The target is a PilZ domain-containing protein. Its binding site spans several strands, their adjoining loops and a largely hydrophobic helical face.

Target sequence: MIVEHFSNGDLNLHVCNISAHGFMVDDAHSLSRGDRVIIRLPVVGRIEAYVIWTRDERAGFQFERIIRLDDFVAIIDTLQPNPRLRRNR

The starting binder is an antibody Fv: VH: QITLKESGPTLVKPTQTLTLTCTVSGFPVLLADIHWIRQPPGKALEWLGVIFVLGDIDYNAAFMSRLTITKDNSKNQVVLTMNNMDPVDTATYYCARSEGIYPQFDYWGQGTLVTVSS VL: DIQMTQSPSSLSASVGDRVTITCKASQDIRRWLAWYQQKPGKAPKLLIYDASTLHTGVPDRFSGSGYGTDFTFTISSLQPEDIATYFCQQLYSRFPTFGQGTKLEIK

Predicted structure:
């Protein structure tokens, strides 16, 4: 996914995990705690996040706000790469 | 009240396939990561793998040729399948939850002992 | 793999004693360490994460400290309900690994 770094421009990062609170990437390079980014997600559009930790080539980002549950479920339905793991509605 | 519970056979013969089900209550499994961990008698806990919210899976490299983790969001269940069981695979098997960017396991099942013997 | 060496393997103490358990990592894991309590026949419970942060609802007699490779878990005043096995977990790497545990008994 494309992540806009406020200082370093666009980064192409692999989002390996997500929650209503934030997301994790597993190909983090040159990211530091406190870095500010914008990620474009389905449903909610552009949302600001901050690097809260880096470890072992991974980085965790906290969203500026907690995503509402209904919006988060819709995000997951859109992002699922495997149809058998999609939410059954 | 958030709970996880492991279920499946308690005795498996060598070479058979083990299937364990983690049934989750009190939260939707689609909103959290579910890990599998085991503890052989008298030994440390061993992490087996995780299925993430988005459905990506990480397996412990030592077991990945024998492991499959799947989930069924409609049943609120995660399933571990482990092929070609051996007596050294005798252990208590646990499922546990982590929540997105927070890697610690905040809720665990009580575990189920699986004995592998003839 | 990051090896976690936990000590002691068992200990006995009296109610009111200060209890200390240590955990050593085979490489620098910074603060990415958790401590769990497991009572016999029960599910493990998270006590401490990020080396020193108490999980919600955990009594403040439990504490943790450390950074890098050497970590300490402390019960400031042992209570009868603290009989359990305690284990550490590193969360630095993609493969979480655990200490073998410390069985705590009361004299």
């Amino acid at each position: 996914m494309i992540v806009e770094h406020f200082s370093n421009g666009d980064l192409n990062l692999h989002v390996c995990n997500i929650s209503a609170h934030g997301f994790m990437v597993d190909d983090a390079h040159s990211l530091s705690r406190g870095d500010r980014v914008i990620i474009r997600l389905p449903v909610v559009g552009r949302i600001e996040a901050y690097v809260i930790w880096t470890r072992d080539e991974r980085a965790g980002f906290q969203f500026e706000r907690i995503i509402r549950l209904d919006d988060f479920v819709a995000i997951i339905d859109t992002l699922q790469p495997n149809p058998r793991l999609r939410r059954n509605r | 009240q958030i709970t996880l519970k492991e279920s499946g056979p308690t005795l498996v013969k060598p070479t058979q396939t083990l299937t364990l089900t983690c049934t989750v209550s009190g939260f939707p499994v689609l909103l959290a990561d579910i890990h599998w961990i085991r503890q052989p008698p008298g030994k440390a806990l061993e992490w087996l793998g995780v299925i993430f919210v988005l459905g990506d899976i990480d397996y412990n490299a030592a077991f990945m040729s024998r492991l499959t983790i799947t989930k069924d969001n409609s049943k609120n269940q995660v399933v571990l399948t482990m092929n070609n069981m051996d007596p050294v695979d005798t252990a208590t098997y646990y499922c546990a939850r982590s929540e997105g960017i927070y890697p610690q396991f905040d809720y665990w099942g009580q575990g189920t002992l699986v004995t592998v013997s003839s | 793999d990051i090896q976690m060496t936990q000590s002691p393997s068992s200990l006995s103490a009296s109610v009111g004693d200060r209890v200390t358990i240590t955990c050593k990592a085979s490489q620098d894991i910074r603060r990415w360490l958790a401590w769990y309590q497991q009572k016999p026949g029960k599910a493990p419970k998270l006590l401490i994460y990020d080396a020193s942060t108490l999980h919600t609802g955990v009594p403040d007699r439990f504490s943790g400290s450390g950074y890098g490779t050497d970590f300490t878990f402390t019960i400031s005043s042992l209570q009868p309900e603290d009989i359990a096995t305690y284990f550490c977990q590193q969360l630095y790497s993609r493969f979480p690994t655990f200490g073998q545990g410390t069985k705590l008994e009361i004299k």

Numbering is sequential along each chain. All structures and binding effects here come from computation, not measurement.

Initially, the heavy chain meets target Asn17, the helix around Phe72 and the strand surface around Phe23 and Ile52. The light chain lies against target Trp53, Arg55 and Arg58. Each variant is built on and compared with the best design so far, called the working design.

Problem: What does heavy-chain Phe52→His do in CDR-H2?

Solution: Predicted affinity is about unchanged, and Phe52 stays. Both rings rest against target Asn17, and histidine adds a hydrogen bond to it. That bond may only repay the cost of removing water from a polar ring.

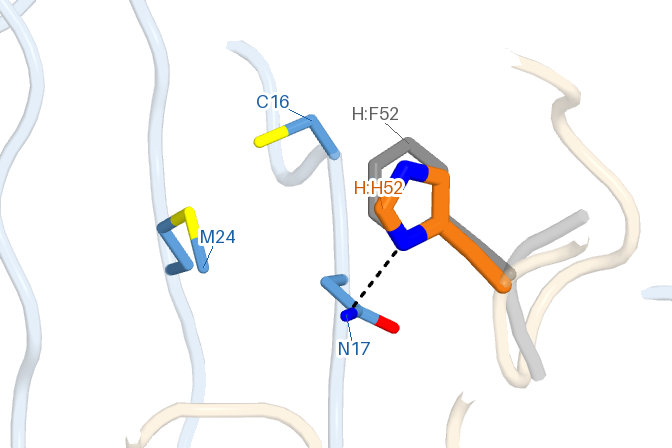
Heavy-chain Phe52→His near target Cys16, Asn17 and Met24, with the old side chain gray, the new one orange and target residues blue. In every panel, a dashed line is a polar contact in that particular model; the text goes by what most predictions agree on, which may be fewer bonds.

Problem: How does heavy-chain Leu31→Ile + light-chain Arg94→Lys fare?

Solution: The pair is expected to help and enters the working design. In CDR-H1, Ile31 keeps leucine's hydrophobic contacts with target Leu69 and Phe72, while neighbouring Leu30 gains target Val73. In CDR-L3, Lys94 loses arginine's salt bridge to target Asp26 and backbone hydrogen bond to Asp56, and lies against the like-charged target Arg58. These contacts do not readily explain the gain, and neither mutation can be credited alone.

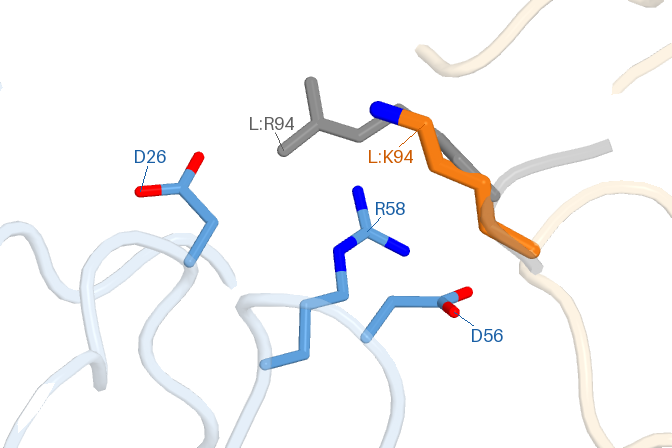
Light-chain Arg94→Lys with target Asp26, Asp56 and Arg58.

Problem: What follows from heavy-chain Ile31→Phe + light-chain Trp32→Tyr?

Solution: Predicted affinity decreases sharply. In the working design, Ile31 touches target Leu69 and Phe72, and Trp32 of CDR-L1 covers target Trp53 and Arg55. The variant cannot be placed reliably, so crowding at the helix and loss of the broad indole surface are only possible explanations.

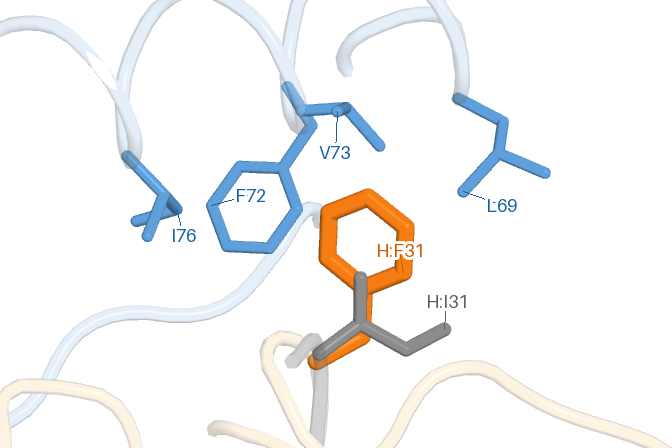
Heavy-chain Ile31→Phe, overlaid on the earlier pose, near target Leu69, Phe72, Val73 and Ile76.

Problem: What happens with heavy-chain Leu30→Phe + Gly100→Gln?

Solution: This variant is expected to be a weaker binder. Phe30 keeps target Val73 but loses Ile76. In CDR-H3, Gly100 only grazes target Asn17 and Ser19, whereas glutamine reaches Phe23 and Met24. Next door, heavy-chain Ile101 loses target Phe23 and its backbone hydrogen bond to Trp53. Added bulk may displace the loop, though either mutation could be responsible.

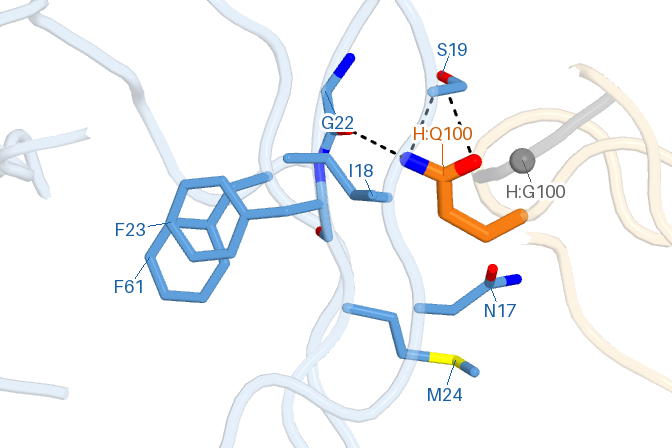
Heavy-chain Gly100→Gln among target Asn17, Ser19, Phe23 and Met24.

Problem: How does light-chain Leu91→Asp + Tyr92→Thr compare?

Solution: It scores far below the working design, where both CDR-L3 residues hold target Arg55: Leu91 by a backbone hydrogen bond, Tyr92 by packing. The variant's placement is uncertain. An acid near arginine looks attractive, but shrinking two large side chains may remove packing and support for the loop.

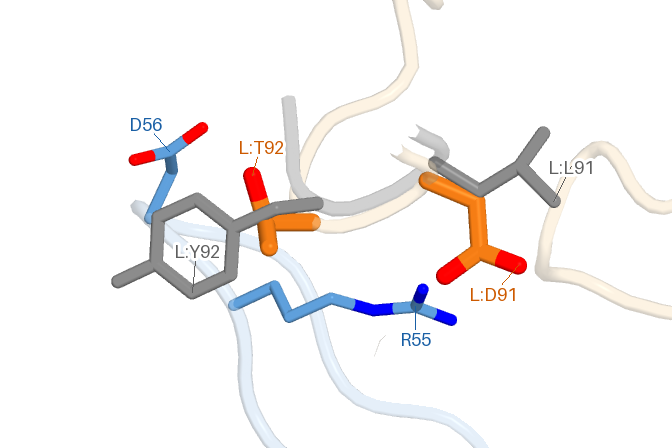
Light-chain Leu91→Asp + Tyr92→Thr, overlaid on the earlier pose, beside target Arg55 and Asp56.

Problem: What is the effect of heavy-chain Glu99→Ser + Ile101→Tyr?

Solution: These CDR-H3 mutations are expected to reduce affinity greatly. Glu99 merely brushes target Ser19, but Ile101 nestles among target Gly22, Phe23, Ile52 and Gln62, with a backbone hydrogen bond to Trp53. Tyrosine may be too large or polar for that niche, although there is no dependable structure to confirm this.

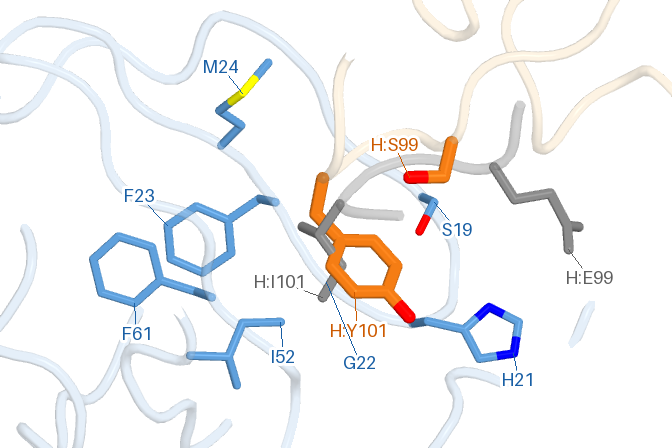
Heavy-chain Glu99→Ser + Ile101→Tyr with target Ser19, Gly22, Phe23 and Ile52.

Problem: What comes of heavy-chain Ile31→Trp + Tyr102→His?

Solution: A much weaker binder is expected, and its contacts cannot be assigned with confidence. Before mutation, Ile31 meets target Leu69 and Phe72, while Tyr102 of CDR-H3 leans on target His21 and hydrogen-bonds to Gln62. Both variants with an aromatic residue at heavy-chain 31 fare badly, suggesting limited room, but each carries another mutation.

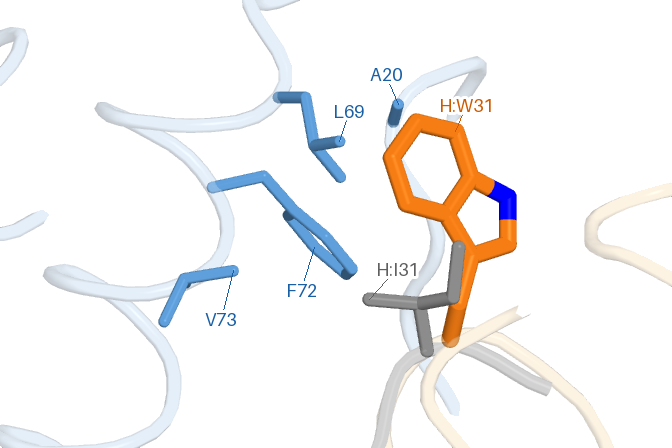
Heavy-chain Ile31→Trp, overlaid on the earlier pose, near target Ala20, Leu69, Phe72 and Val73.

Problem: What does light-chain Lys94→Gly do?

Solution: It is expected to hurt. Glycine removes the positive charge beside target Arg58, but also nearly all the packing against it. Elsewhere, heavy-chain Ile101 loses its backbone hydrogen bond to target Trp53. A long side chain's packing, or its firmer backbone, may outweigh the repulsion.

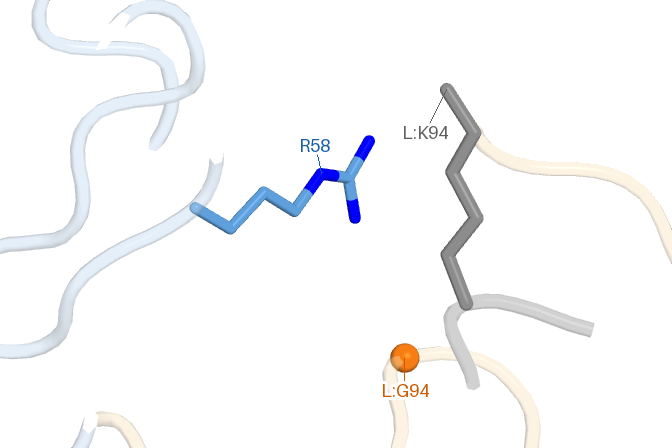
Light-chain Lys94→Gly beside target Arg58.

Problem: How does heavy-chain Asp56→Leu fare in CDR-H2?

Solution: It scores about level with the working design and is not kept. Aspartate skims target His14, Val15 and Cys16, while leucine settles against Cys16. Heavy-chain Leu54 gains contacts along that stretch but loses target Leu79, so gains and losses may cancel.

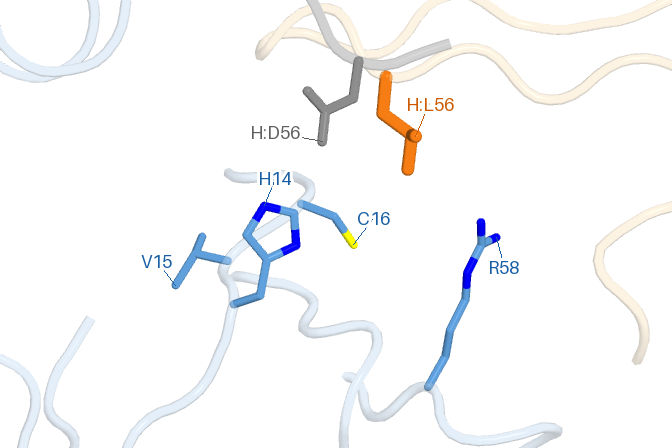
Heavy-chain Asp56→Leu with target His14, Val15, Cys16 and Arg58.

Problem: What follows from light-chain Arg30→Asp in CDR-L1?

Solution: Predicted affinity increases, and the mutation is carried forward. Arginine hydrogen-bonds to the backbone of target Thr54, whereas aspartate makes no lasting contact. Direct contacts therefore do not explain the gain. Longer-range electrostatics might, since an acid should suit a surface bearing target Arg33 and Arg55.

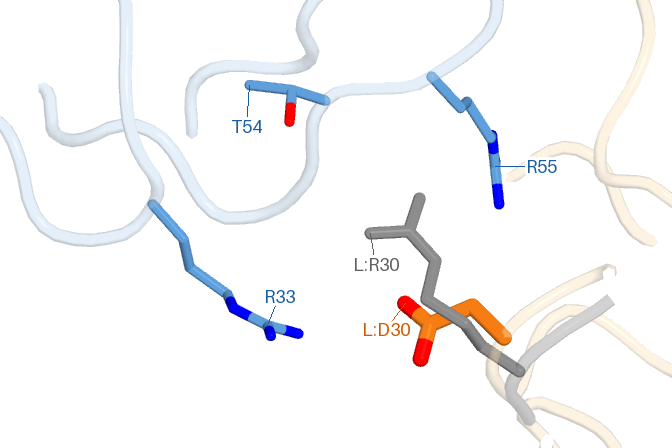
Light-chain Arg30→Asp near target Arg33, Thr54 and Arg55.

Problem: What happens with heavy-chain Val53→Met + Leu54→Tyr in CDR-H2?

Solution: The pair is expected to hurt badly. Met53 keeps target Ile76 and adds Ile18 and Phe72, but lacks valine's backbone hydrogen bond to Asn17. Tyr54 trades target Ile18 and Leu79 for Asn17, Gln80 and a hydrogen bond to the Cys16 backbone. The salt bridge from heavy-chain Asp58 to target Arg58 also disappears, suggesting that the larger residues shift the loop.

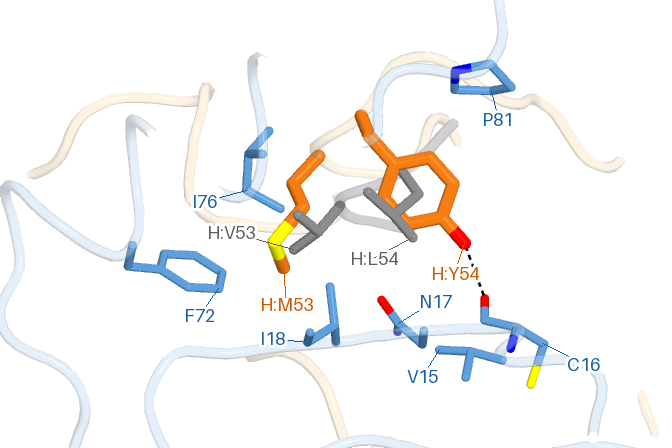
Heavy-chain Val53→Met + Leu54→Tyr among target Cys16, Asn17, Ile18, Phe72 and Ile76.

Problem: What does heavy-chain Leu54→Tyr do alone?

Solution: Predicted affinity decreases. Tyrosine retains leucine's contacts with target Ile18 and Leu79 and adds a backbone hydrogen bond to Gln80. However, heavy-chain Phe52 loses target Met24, and heavy-chain Val53 loses its bond to target Asn17. The ring seems to fit at its neighbours' expense, and the steeper fall of the preceding pair suggests that Met53 adds harm there.

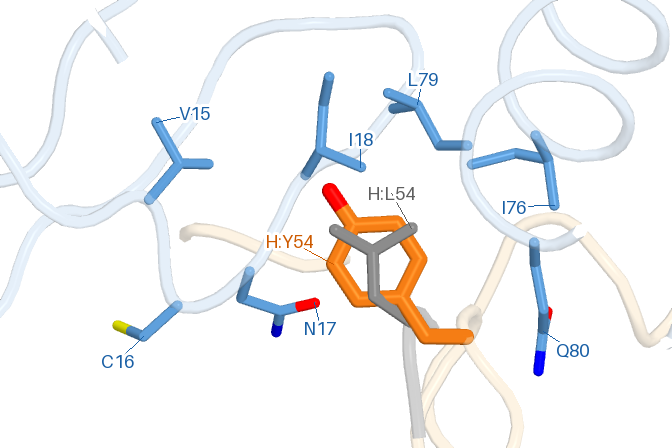
Heavy-chain Leu54→Tyr with target Asn17, Ile18, Leu79 and Gln80.

Problem: How does heavy-chain Gly100→Tyr compare?

Solution: It scores below the working design. Where glycine hardly reaches the target, tyrosine lies against target Asn17, Ser19, Gly22, Phe23 and Met24 and hydrogen-bonds to the backbones of Phe23 and Phe61. Yet heavy-chain Val53, Asp58 and Ile101 lose their links to target Asn17, Arg58 and Gln62, respectively. As with glutamine, filling this space appears to disturb the surrounding interface.

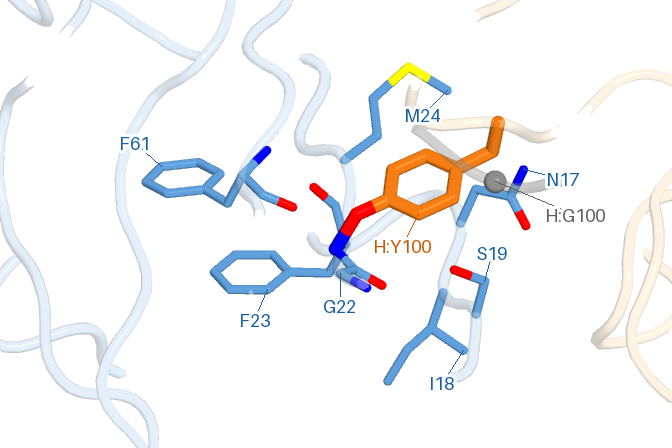
Heavy-chain Gly100→Tyr among target Asn17, Ser19, Phe23, Met24 and Phe61.

Problem: What is the effect of heavy-chain Tyr102→Phe + Phe105→Gly?

Solution: Together these CDR-H3 mutations are expected to enhance affinity, and both are kept. Phe102 gives up the hydrogen bond to target Gln62, retains His21 and gains Ile52, a suitable partner for a nonpolar ring. Heavy-chain 105 has no persistent target contact before or after, but could influence loop shape. Their contributions cannot be separated.

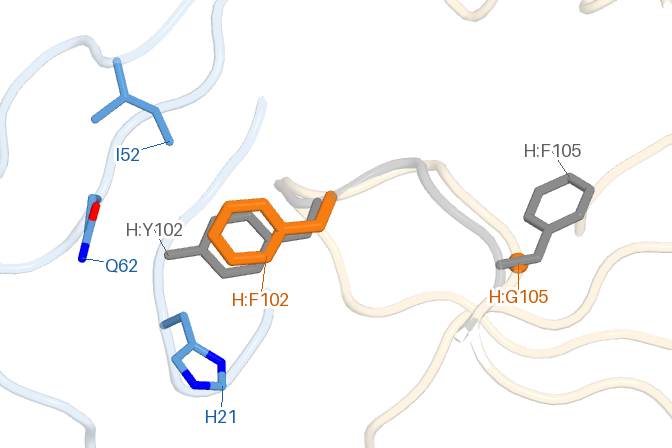
Heavy-chain Tyr102→Phe + Phe105→Gly with target His21, Ile52 and Gln62.

Problem: What comes of heavy-chain Gly55→Ser in CDR-H2?

Solution: Predicted affinity holds roughly steady, so glycine remains. Serine makes a hydrogen bond to target Gln80 where glycine has no stable contact. Water may satisfy these polar groups about equally well.

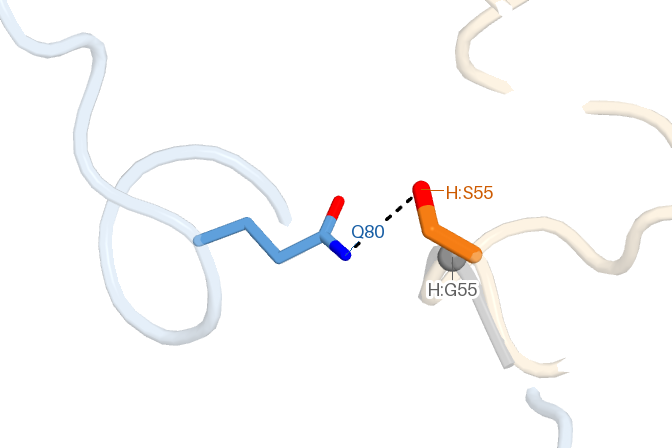
Heavy-chain Gly55→Ser beside target Gln80.

Problem: How does heavy-chain Leu30→Lys + Ile101→Leu fare?

Solution: This variant is expected to be a stronger binder and becomes the working design. Lys30 loses target Val73 but keeps Ile76 and forms a salt bridge with Asp77, using both its hydrocarbon stem and its charged tip. Leu101 stays among target Gly22, Ile52, Gly60, Phe61 and Gln62, gaining His21 while losing Phe23 and the backbone hydrogen bond to Trp53. The salt bridge plausibly contributes, but neither mutation is tested alone.

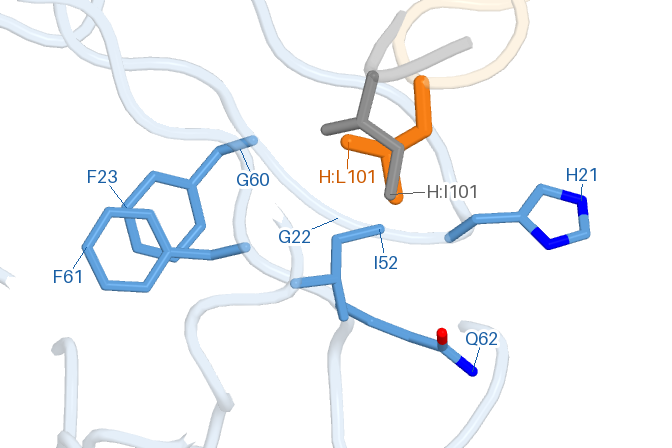
Heavy-chain Ile101→Leu among target His21, Gly22, Phe23, Ile52 and Gln62.

Problem: What happens with heavy-chain Phe52→Glu + Asp56→Tyr?

Solution: The pair is expected to reduce affinity. Glu52 keeps target Asn17 but loses the ring's contact with Met24. Tyr56 retains target Cys16, removes a like charge near Asp26, hydrogen-bonds to His14 and reaches Leu85 and Arg89. Meanwhile, heavy-chain Val53 and Asp58 lose their bonds to target Asn17 and Arg58, and these losses may outweigh the new contacts.

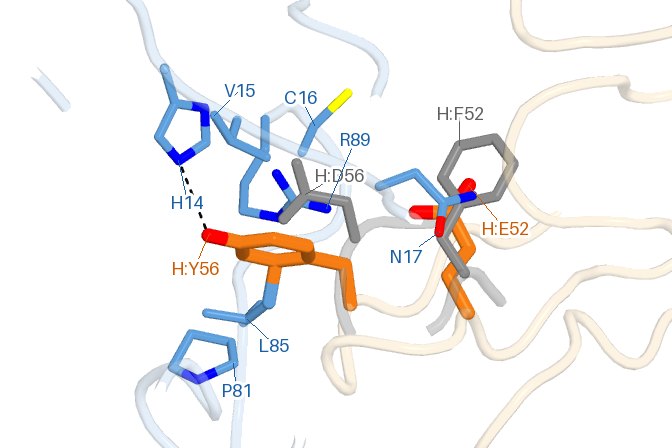
Heavy-chain Phe52→Glu + Asp56→Tyr with target His14, Cys16, Asn17, Leu85 and Arg89.

The best design overall carries heavy-chain Leu30→Lys + Leu31→Ile + Ile101→Leu + Tyr102→Phe + Phe105→Gly and light-chain Arg30→Asp + Arg94→Lys. Its interface is modelled with confidence, and it is expected to be a far stronger binder than the starting antibody.

Final sequence: VH: QITLKESGPTLVKPTQTLTLTCTVSGFPVKIADIHWIRQPPGKALEWLGVIFVLGDIDYNAAFMSRLTITKDNSKNQVVLTMNNMDPVDTATYYCARSEGLFPQGDYWGQGTLVTVSS VL: DIQMTQSPSSLSASVGDRVTITCKASQDIDRWLAWYQQKPGKAPKLLIYDASTLHTGVPDRFSGSGYGTDFTFTISSLQPEDIATYFCQQLYSKFPTFGQGTKLEIK

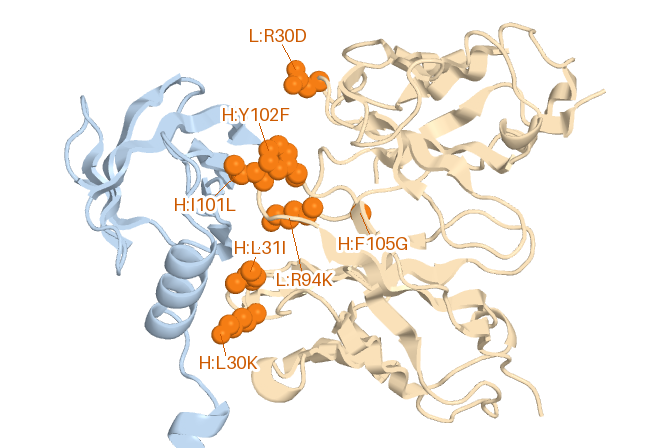
The final complex, with the target pale blue, the binder pale orange and side chains that differ from the start as orange spheres.

Against this target, the predictions favor moderately sized aliphatic side chains at the hydrophobic contacts. Heavy-chain Ile31 and Val53 meet target Phe72 and Ile76, heavy-chain Leu54 spans target Ile18 and Leu79, and heavy-chain Leu101 occupies the niche by target Ile52. Aromatic rings suit other places: heavy-chain 52 against target Asn17 and Met24, heavy-chain 102 against target His21, and light-chain 32 and 92 around target Arg55.

Among charged residues, the favored design has lysine at heavy-chain 30 facing target Asp77, aspartate at heavy-chain 58 facing target Arg58, and an acid in place of arginine at light-chain 30. Light-chain 94 does better with a long side chain than with glycine, even beside a like charge.

The predictions disfavor bulk at heavy-chain 100 and tyrosine at heavy-chain 54. With less certainty, because the mutations come in pairs, they also disfavor aromatics at heavy-chain 31 and 101 and small polar residues at light-chain 91 and 92. Extra contacts tend to bring no predicted benefit when they come at the cost of the established bonds to target Asn17 and Arg58.